# Substitutions in a minibinder against a YwqK family antitoxin

The starting design is an 87-residue helical minibinder that lays its first two helices, and the loop joining them, against the strands and loops of a YwqK family antitoxin from Myxococcota. Structures and binding outcomes here are all predictions, with no affinity measurements behind them.

Target sequence: MPIALRIDVLASLVAAASLSAACAGDPPPPPVAASPTAAKEGAPPEENHWGPQSPQPKWFEEKVPCPEGAKLVGQLPPKGNVVECVDPMGHPNGLSSVWFPNGHEGTMTEYKNGTRHGRWMHWLHNHVLVEGTFKEGRRDGDWKYWFDDVTGFDLDARYNRAYNQNNYVVEHYNNGLLVKTTHFKDGKPVD

Starting binder: MLKRGKSKEFWKMVDQQAGPEEAFFMALEWFAEDLKELKKEGKGLDPEEAFKAFLELFNEVLKYRGDDEEFDEDKMKKVFMKVYKRL

The two are predicted to dock like this:
């Protein structure tokens, strides 16, 4: 069982292109821009603070939620757990959101012609755990990870104080290859 | 794991995960919801039984995804027990 699969096993298996959502009035990506600068002013420390408590963009409520040739299918919680854009063959093309059974935020994935391409976000307990971008099925650009001791993921021992949304790791990927890792504490790089 | 009737949505979310570590936490969250429901029905599992059932589920998740990643069982158990205590 090769250790190499841990580094980016999914990107190595997928080569098909994905299409970014071209929906008019797409929610801006403020969660990404707001996360590093969002102050937790007045909020007490809590033992399970992951990333910011930022709900996903309500892309499915936009006037044009899906790219041309795709249509919105599925239902929001509590009536369903999946809402996504699909082409006439039923392949994902545009955004896809899946929720946990209790209605908590799950995963938002952007597809182009059946392949992950564009935004990707995953939540745990309604806090952002991971966000990043795929390009043709591979991790690309900055990938931001919020961890705490509850997750069992090891941050560098110097920075294992996961009760602050300003403590995170950014991994920079180029076409699926990890190029650089930067650890942040209190919103500032520490390596 | 009980393979609750929401299996289409579960396996869809499994397929969407960026990697096996993300899939681990996603599967754990789904499993924790199953444990909460069992507890409400008076059918709760003790911590060791619950962890064994979770490992069986997670092994299925890794096989479904085609991941060859080996996870440290002691680390997984530590994380699992933190979640279990909060149920």
């Amino acid at each position: 069982m090769p250790i190499a699969l841990r580094i980016d096993v999914l990107a190595s298996l997928v080569a098909a292109a994905s299409l970014s959502a071209a929906c008019a009035g797409d929610p801006p990506p403020p969660p990404v821009a707001a996360s590093p600068t969002a102050a937790k002013e007045g909020a007490p420390p809590e033992e399970n603070h992951w990333g910011p408590q930022s709900p996903q963009p309500k892309w499915f409520e936009e006037k044009v939620p899906c790219p041309e040739g795709a249509k919105l299918v599925g239902q929001l919680p509590p009536k369903g757990n999946v809402v996504e854009c699909v082409d006439p063959m039923g392949h994902p093309n545009g955004l896809s959101s899946v929720w946990f059974p209790n209605g908590h935020e799950g995963t938002m994935t952007e597809y182009k012609n059946g392949t992950r391409h564009g935004r990707w976000m995953h939540w745990l307990h309604n806090h952002v755990l991971v966000e990043g971008t795929f390009k043709e099925g591979r991790r690309d650009g900055d990938w931001k990870y919020w961890f705490d001791d509850v997750t069992g993921f090891d941050l560098d021992a110097r920075y294992n104080r996961a009760y602050n949304q300003n403590n995170y790791v950014v991994e920079h990927y180029n076409n699926g290859l990890l190029v650089k890792t930067t650890h942040f504490k209190d919103g500032k790089p520490v390596d | 794991m009980l393979k609750r009737g929401k299996s289409k949505e579960f396996w869809k979310m499994v397929d969407q995960q960026a990697g096996p570590e993300e899939a681990f936490f996603m599967a754990l969250e789904w499993f924790a919801e199953d444990l909460k429901e069992l507890k409400k029905e008076g059918k709760g599992l003790d911590p060791e039984e619950a962890f064994k059932a979770f490992l069986e589920l997670f092994n299925e998740v890794l096989k479904y995804r085609g991941d060859d990643e080996e996870f440290d069982e002691d680390k997984m158990k530590k994380v699992f027990m933190k979640v279990y205590k909060r149920l």

The binder's first helix covers target Val82 and Val98, its loop reaches target Trp120 and Trp143, and its second helix crosses target Phe100 and His122. Each trial alters the parent, meaning the best design so far. Substitutions are always in the binder.

## Trial 1: glutamine 16 to proline

Q: Binder Gln16, in the first helix, hydrogen-bonds to target Ser96 and Tyr111, touches Thr109, and makes backbone hydrogen bonds with Arg116 and Trp120. How is the proline variant predicted to bind compared with the parent?

A: Far more weakly. No reliable placement emerges. Proline lacks glutamine's side-chain amide and backbone NH, so it probably breaks this network and distorts the helix.

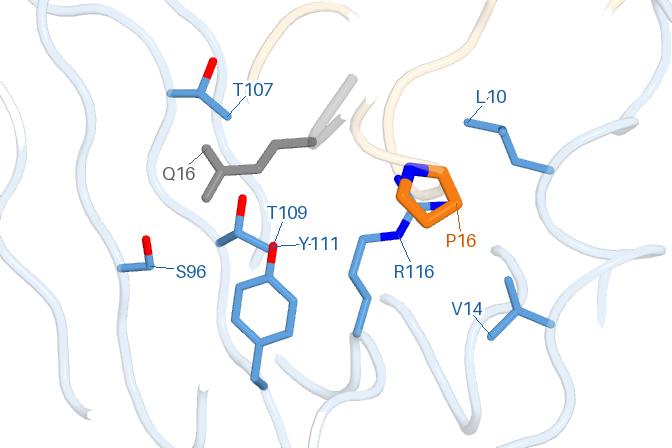
Glutamine 16 to proline on the parent's pose near target Ser96, Tyr111 and Arg116, with the old side chain gray, the new one orange and target residues blue. Here and below, any dashes link polar atoms that lie close in one sampled model; the text follows the consensus of the predictions, so the two can differ.

## Trial 2: glutamine 17 to methionine

Q: In the loop, binder Gln17 hydrogen-bonds to target Thr107 and makes a backbone hydrogen bond with Arg116. Is methionine predicted to weaken or strengthen the association?

A: To strengthen it, and this variant becomes the parent. Met17 keeps the backbone bond and lies against target Trp120 and His122, whose rings likely suit a flexible nonpolar chain. The binder resettles, and its Gln16 takes over the bond to target Thr107.

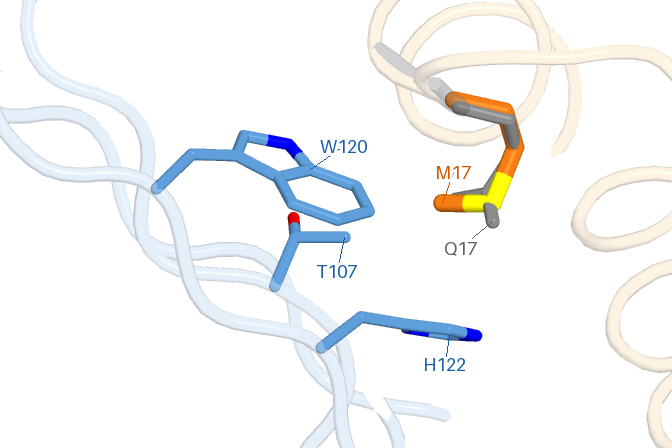
Glutamine 17 to methionine beside target Thr107, Trp120 and His122.

## Trial 3: alanine 18 to aspartate

Q: Binder Ala18, also in the loop, touches target Trp120 and Trp143 and makes a backbone hydrogen bond with Arg139. Could aspartate weaken the interaction?

A: Yes, it is predicted to weaken it greatly. Asp18 forms a salt bridge with target Arg139 but loses both tryptophans. The bridge probably cannot repay the cost of putting charge in an aromatic pocket.

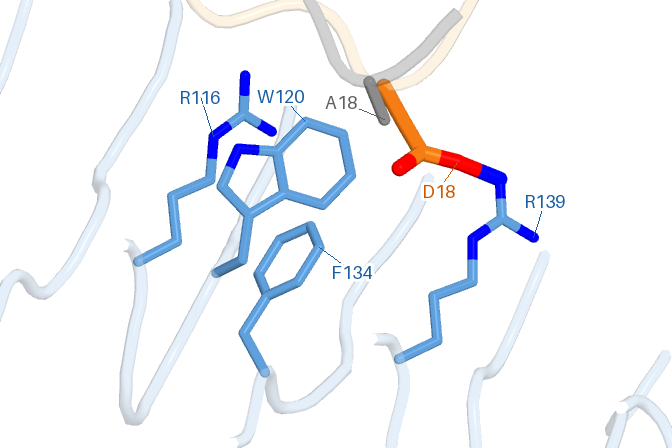
Alanine 18 to aspartate near target Trp120, Phe134 and Arg139.

## Trial 4: lysine 12 to phenylalanine, glutamate 33 to leucine

Q: Binder Lys12 rests against target Val82 and Val98 and forms a salt bridge with Glu84. In the second helix, binder Glu33 hydrogen-bonds to target Asn102. Are these substitutions bad news for binding?

A: Yes, very bad news for predicted binding. Phe12 still touches the valines, and Leu33 meets target Pro101 and Asn102, but the salt bridge and hydrogen bond vanish. Either loss could be responsible.

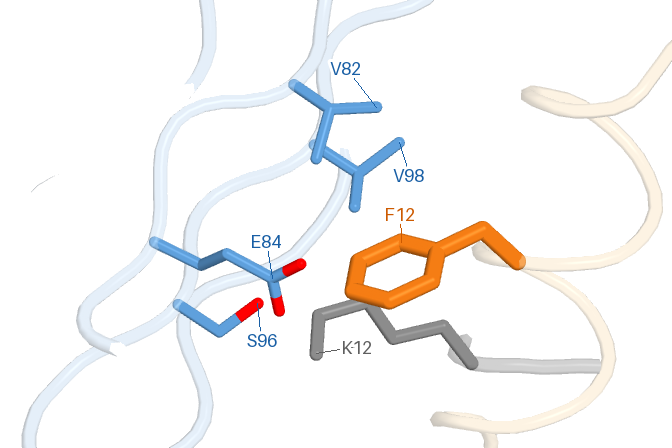
Lysine 12 to phenylalanine beside target Val82, Glu84 and Val98.

## Trial 5: aspartate 15 to phenylalanine, lysine 82 to tyrosine

Q: Binder Asp15 only grazes target Arg116, and binder Lys82, in the fourth helix, has no lasting partner on the target. Do aromatic rings here reduce the binder's hold?

A: Yes, the predicted hold is sharply reduced, and the complex cannot be modelled with confidence. The sparse original contacts do not explain why.

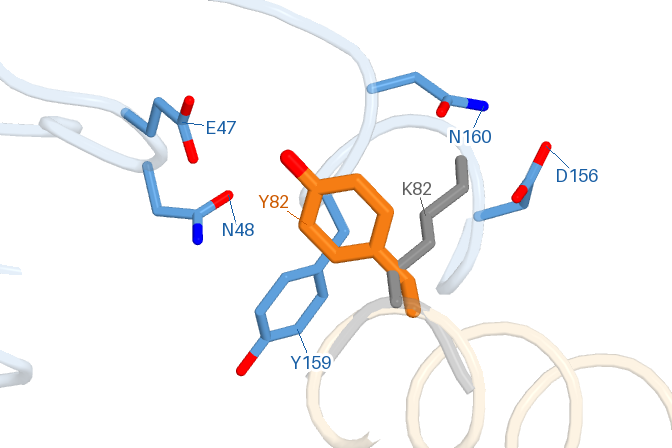
Lysine 82 to tyrosine on the parent's pose near target Glu47, Asp156 and Tyr159.

## Trial 6: aspartate 34 to glutamate

Q: Binder Asp34, in the second helix, touches target Ile7. How does the glutamate variant's modelled binding compare with the parent's?

A: It is about the same, so the parent stays. Glu34 keeps the charge but loses the contact, which suggests that contact matters little.

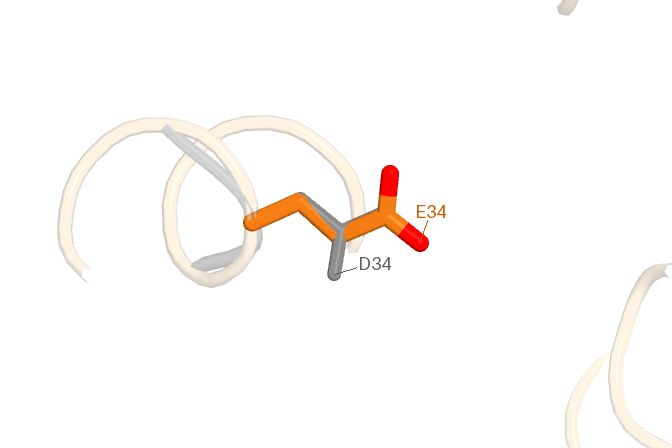
Aspartate 34 to glutamate, with no target residue close enough to draw.

## Trial 7: methionine 17 to tyrosine

Q: Binder Met17 lies against target Trp120 and His122 and shares a backbone hydrogen bond with Arg116. Should tyrosine weaken or strengthen the association?

A: It is predicted to weaken it greatly. Tyr17 touches target Thr107 and His122 and hydrogen-bonds to the backbone of Trp123, but gives up Trp120 and Arg116. Binder Gln16 also loses its bonds to target Ser96 and Arg116. The rigid ring probably displaces a loop that methionine leaves well seated.

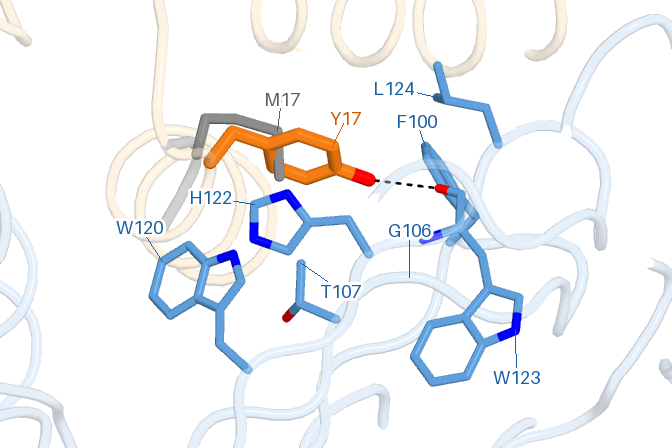
Methionine 17 to tyrosine near target Thr107, His122 and Trp123.

## Trial 8: methionine 13 to tyrosine, glutamate 21 to isoleucine, lysine 82 to arginine

Q: Binder Met13 covers target Val98, Phe100, Gly106 and Thr107. Binder Glu21 touches target Leu155 and pairs with Arg158, while binder Lys82 is unengaged. Could these substitutions weaken the interaction?

A: Yes, a large weakening is predicted. Tyr13 retains only target Val98 and Phe100, Ile21 trades its partners for Phe147, and Arg82 just brushes Tyr163. A poorer fit at 13 is plausible, but no substitution is tested alone.

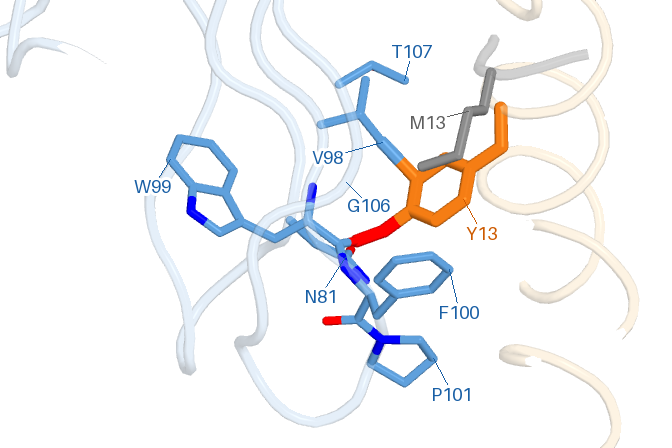
Methionine 13 to tyrosine near target Val98, Phe100, Gly106 and Thr107.

## Trial 9: alanine 18 to valine, valine 79 to phenylalanine

Q: Binder Ala18 sits against target Trp120 and Trp143, with a backbone bond to Arg139. Binder Val79, in the fourth helix, makes no consistent target contact. Is enlarging both bad news?

A: Yes, predicted binding is far worse. Val18 touches target Trp120, Phe134, Arg139 and Trp143, and Phe79 reaches target Trp50, Thr151 and Gly152. Yet binder Gln16 loses its backbone bond to target Trp120, and binder Met26 leaves target His122. Either substitution might unseat these neighbours.

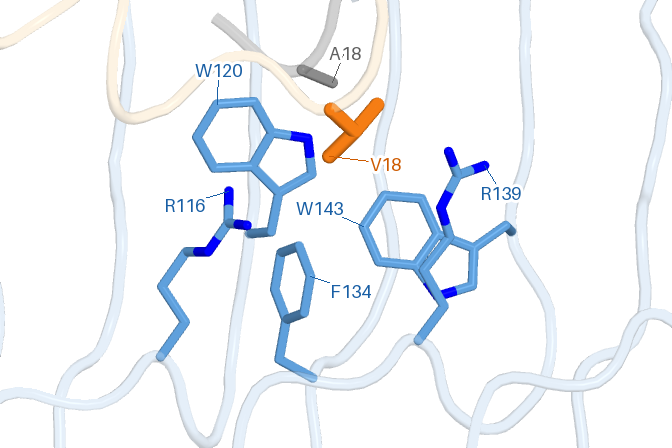
Alanine 18 to valine among target Trp120, Phe134, Arg139 and Trp143.

## Trial 10: methionine 26 to isoleucine

Q: Binder Met26, in the second helix, rests against target Phe100 and His122. Does isoleucine reduce the hold?

A: Yes, the modelled hold is much reduced. Ile26 touches the same residues, so its contacts offer no explanation. Its branched shape may fit less well than methionine's pliable chain.

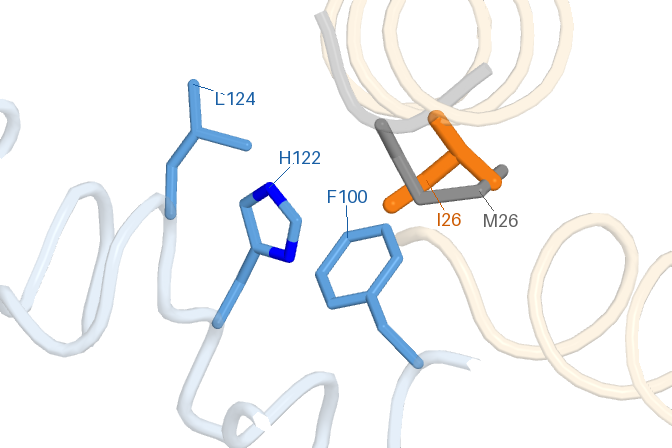
Methionine 26 to isoleucine beside target Phe100, His122 and Leu124.

## Trial 11: phenylalanine 25 to tryptophan, glutamate 70 to arginine, lysine 82 to proline

Q: Binder Phe25 skims target Leu124 and Leu155, while binder Glu70 and Lys82 have no regular target partners. How is this variant expected to bind compared with the parent?

A: Much as the parent does, and it is not kept. Trp25 meets target Leu124, Leu129 and Phe153, while Arg70 and Pro82 stay unengaged. Binder Glu21 and Phe71 lose target Leu155, perhaps cancelling any gain.

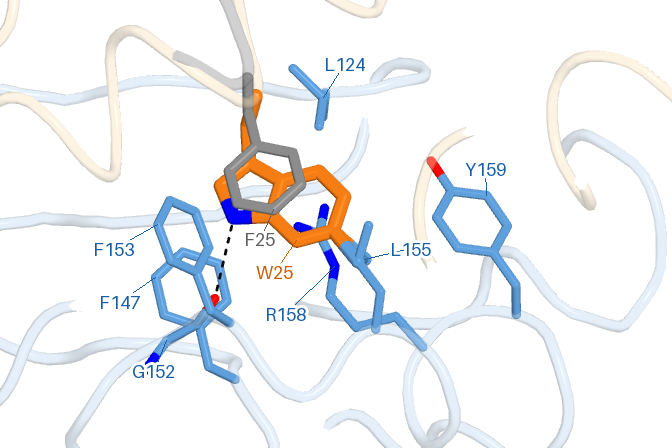
Phenylalanine 25 to tryptophan near target Leu124, Phe153 and Leu155.

## Trial 12: alanine 18 to proline, alanine 32 to lysine

Q: Binder Ala18 contacts target Trp120, Trp143 and Arg139, while binder Ala32, in the second helix, has no steady partner. Are these substitutions predicted to weaken or strengthen the association?

A: To strengthen it, and both enter the parent. Pro18 nestles against target Trp120, Phe134, Arg139 and Trp143. Lys32 hydrogen-bonds to target His125, and binder Glu22 gains a bond to target Tyr145. Valine reached the same residues as proline, so those contacts alone cannot explain the gain. Proline may stiffen the loop usefully, or lysine may supply the benefit.

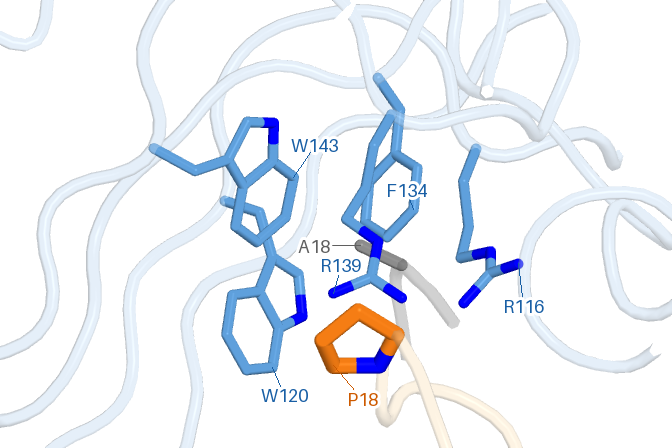
Alanine 18 to proline among target Trp120, Phe134, Arg139 and Trp143.

## Trial 13: aspartate 68 to proline

Q: Binder Asp68 sits in a later loop without a persistent target contact. Could proline weaken the interaction?

A: Unlikely; predicted binding stays similar, and the parent remains. Pro68 is equally unengaged, and this loop apparently tolerates its rigidity.

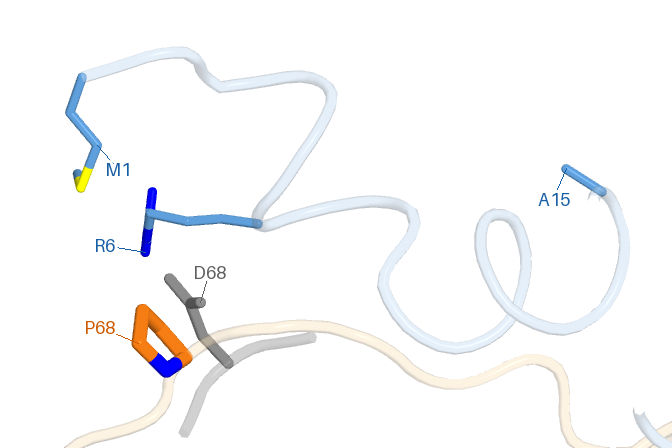
Aspartate 68 to proline, shown with target Met1, Arg6 and Ala15.

## Trial 14: arginine 4 to histidine, glutamate 21 to leucine, lysine 78 to arginine

Q: In the current parent, none of binder Arg4, Glu21 and Lys78 touches the target consistently. Is replacing them bad news for binding?

A: No, the prediction is good news, and all three are carried forward. His4 meets target Pro101, Leu21 lies against target Leu155, Asp156 and Tyr159, and Arg78 stays unengaged. Binder Phe24 and Phe71 also settle against target Leu155. A nonpolar cluster there may help, though the credit cannot be divided, and the earlier isoleucine variant shows that a nonpolar residue at 21 is no guarantee.

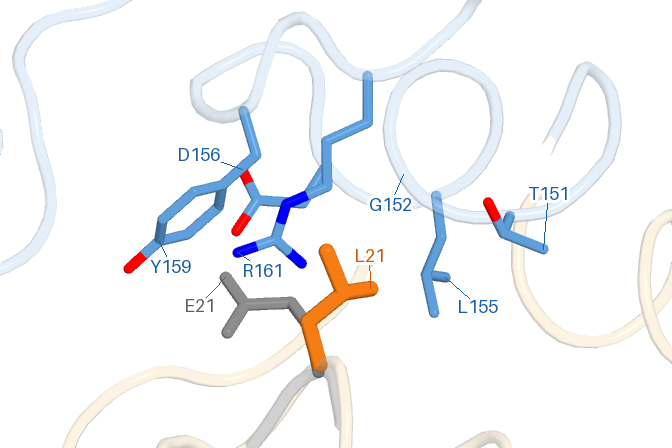
Glutamate 21 to leucine near target Leu155, Asp156 and Tyr159.

## Trial 15: glutamate 9 to lysine, methionine 26 to glutamate

Q: Binder Glu9, in the first helix, touches target Asn81 and Val82, and binder Met26 touches target His122. Do these substitutions reduce the hold?

A: Yes, the predicted hold drops steeply, with no dependable binding arrangement. Glutamate could be a poor replacement for methionine's nonpolar contact, but the charge reversal at 9 may also contribute.

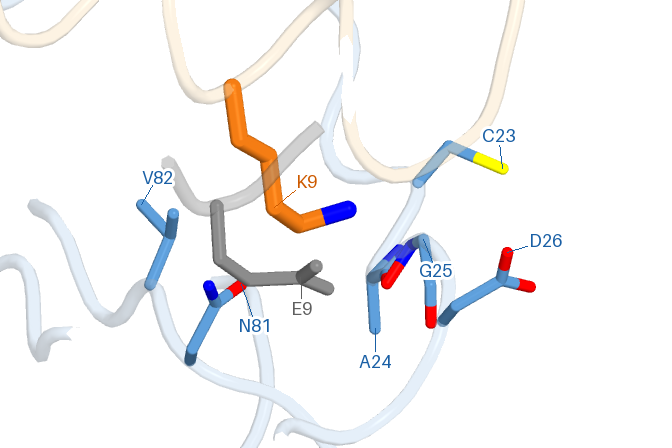
Glutamate 9 to lysine near target Asp26, Asn81 and Val82.

## Trial 16: aspartate 15 to asparagine, lysine 63 to glutamate, tyrosine 64 to arginine

Q: Binder Asp15 brushes target Arg116. In the binder's third helix, Lys63 is unengaged and Tyr64 grazes target Leu13. How is this variant predicted to bind compared with the parent?

A: More weakly. Asn15 still brushes target Arg116, and Glu63 and Arg64 find no lasting partners. Binder Glu22 loses its packing against target Tyr145, and binder Glu33 its hydrogen bond to target Asn102, so the effect may be indirect.

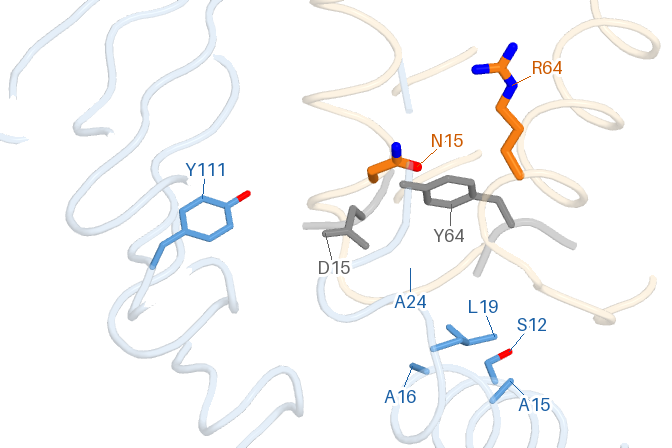
Aspartate 15 to asparagine and tyrosine 64 to arginine, shown with target Ser12, Leu19 and Tyr111.

## Trial 17: methionine 76 to alanine

Q: Binder Met76, in the fourth helix, leans on target Leu155. Is alanine predicted to weaken or strengthen the association?

A: Neither, and the parent stays. Ala76 loses the contact, and binder Phe24 and Phe25 leave target Leu155 too. Binder Leu21 and Phe25 pick up target Phe153, which may compensate.

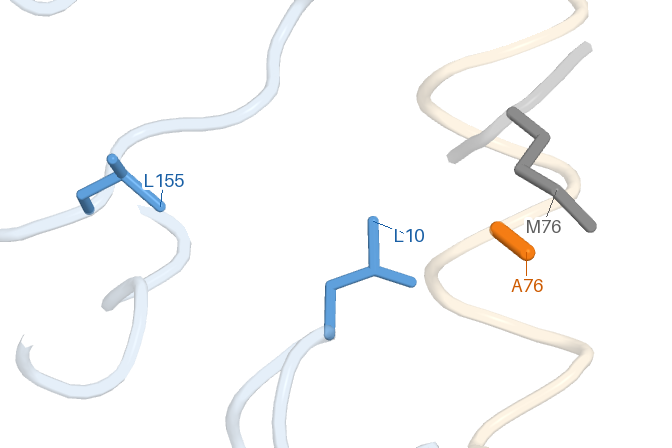
Methionine 76 to alanine near target Leu10 and Leu155.

## What this target wants from a binder

The best design comes from trial 14 and is predicted to bind far better than the start, with a confidently modelled interface. It carries His4, Met17, Pro18, Leu21, Lys32 and Arg78.

Final binder: MLKHGKSKEFWKMVDQMPGPLEAFFMALEWFKEDLKELKKEGKGLDPEEAFKAFLELFNEVLKYRGDDEEFDEDKMKRVFMKVYKRL

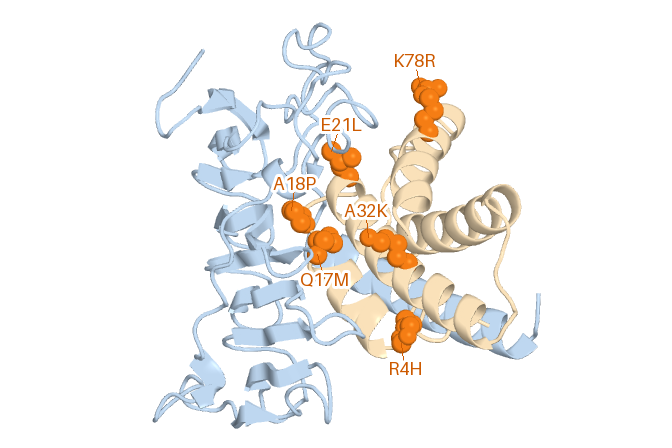
The final complex, with the target pale blue, the binder pale orange and side chains that differ from the start as orange spheres.

The predictions favor glutamine at binder position 16, hydrogen-bonding to target Ser96, Thr107 and Tyr111, and flexible methionines at 17 and 26, against target Trp120 and His122. Position 18 appears to suit a compact, uncharged residue in the aromatic pocket, with proline in the best design.

Less certainly, they favor keeping binder Met13 against target Val98 and Phe100, and Leu21 beside target Leu155. Around these nonpolar contacts, the best design pairs its Lys12 with target Glu84, Glu22 with Arg139 and Arg161, Lys32 with His125, and Glu33 with Asn102. Binder positions 34, 68 and 76 tolerate the changes tried.

The predictions argue against proline at 16, tyrosine at 17, aspartate at 18 and isoleucine at 26, and against replacing the polar residues at 12 and 33 together with nonpolar ones. Extra contacts can accompany weaker predicted binding, so check what a substitution costs its neighbours as well as what it touches.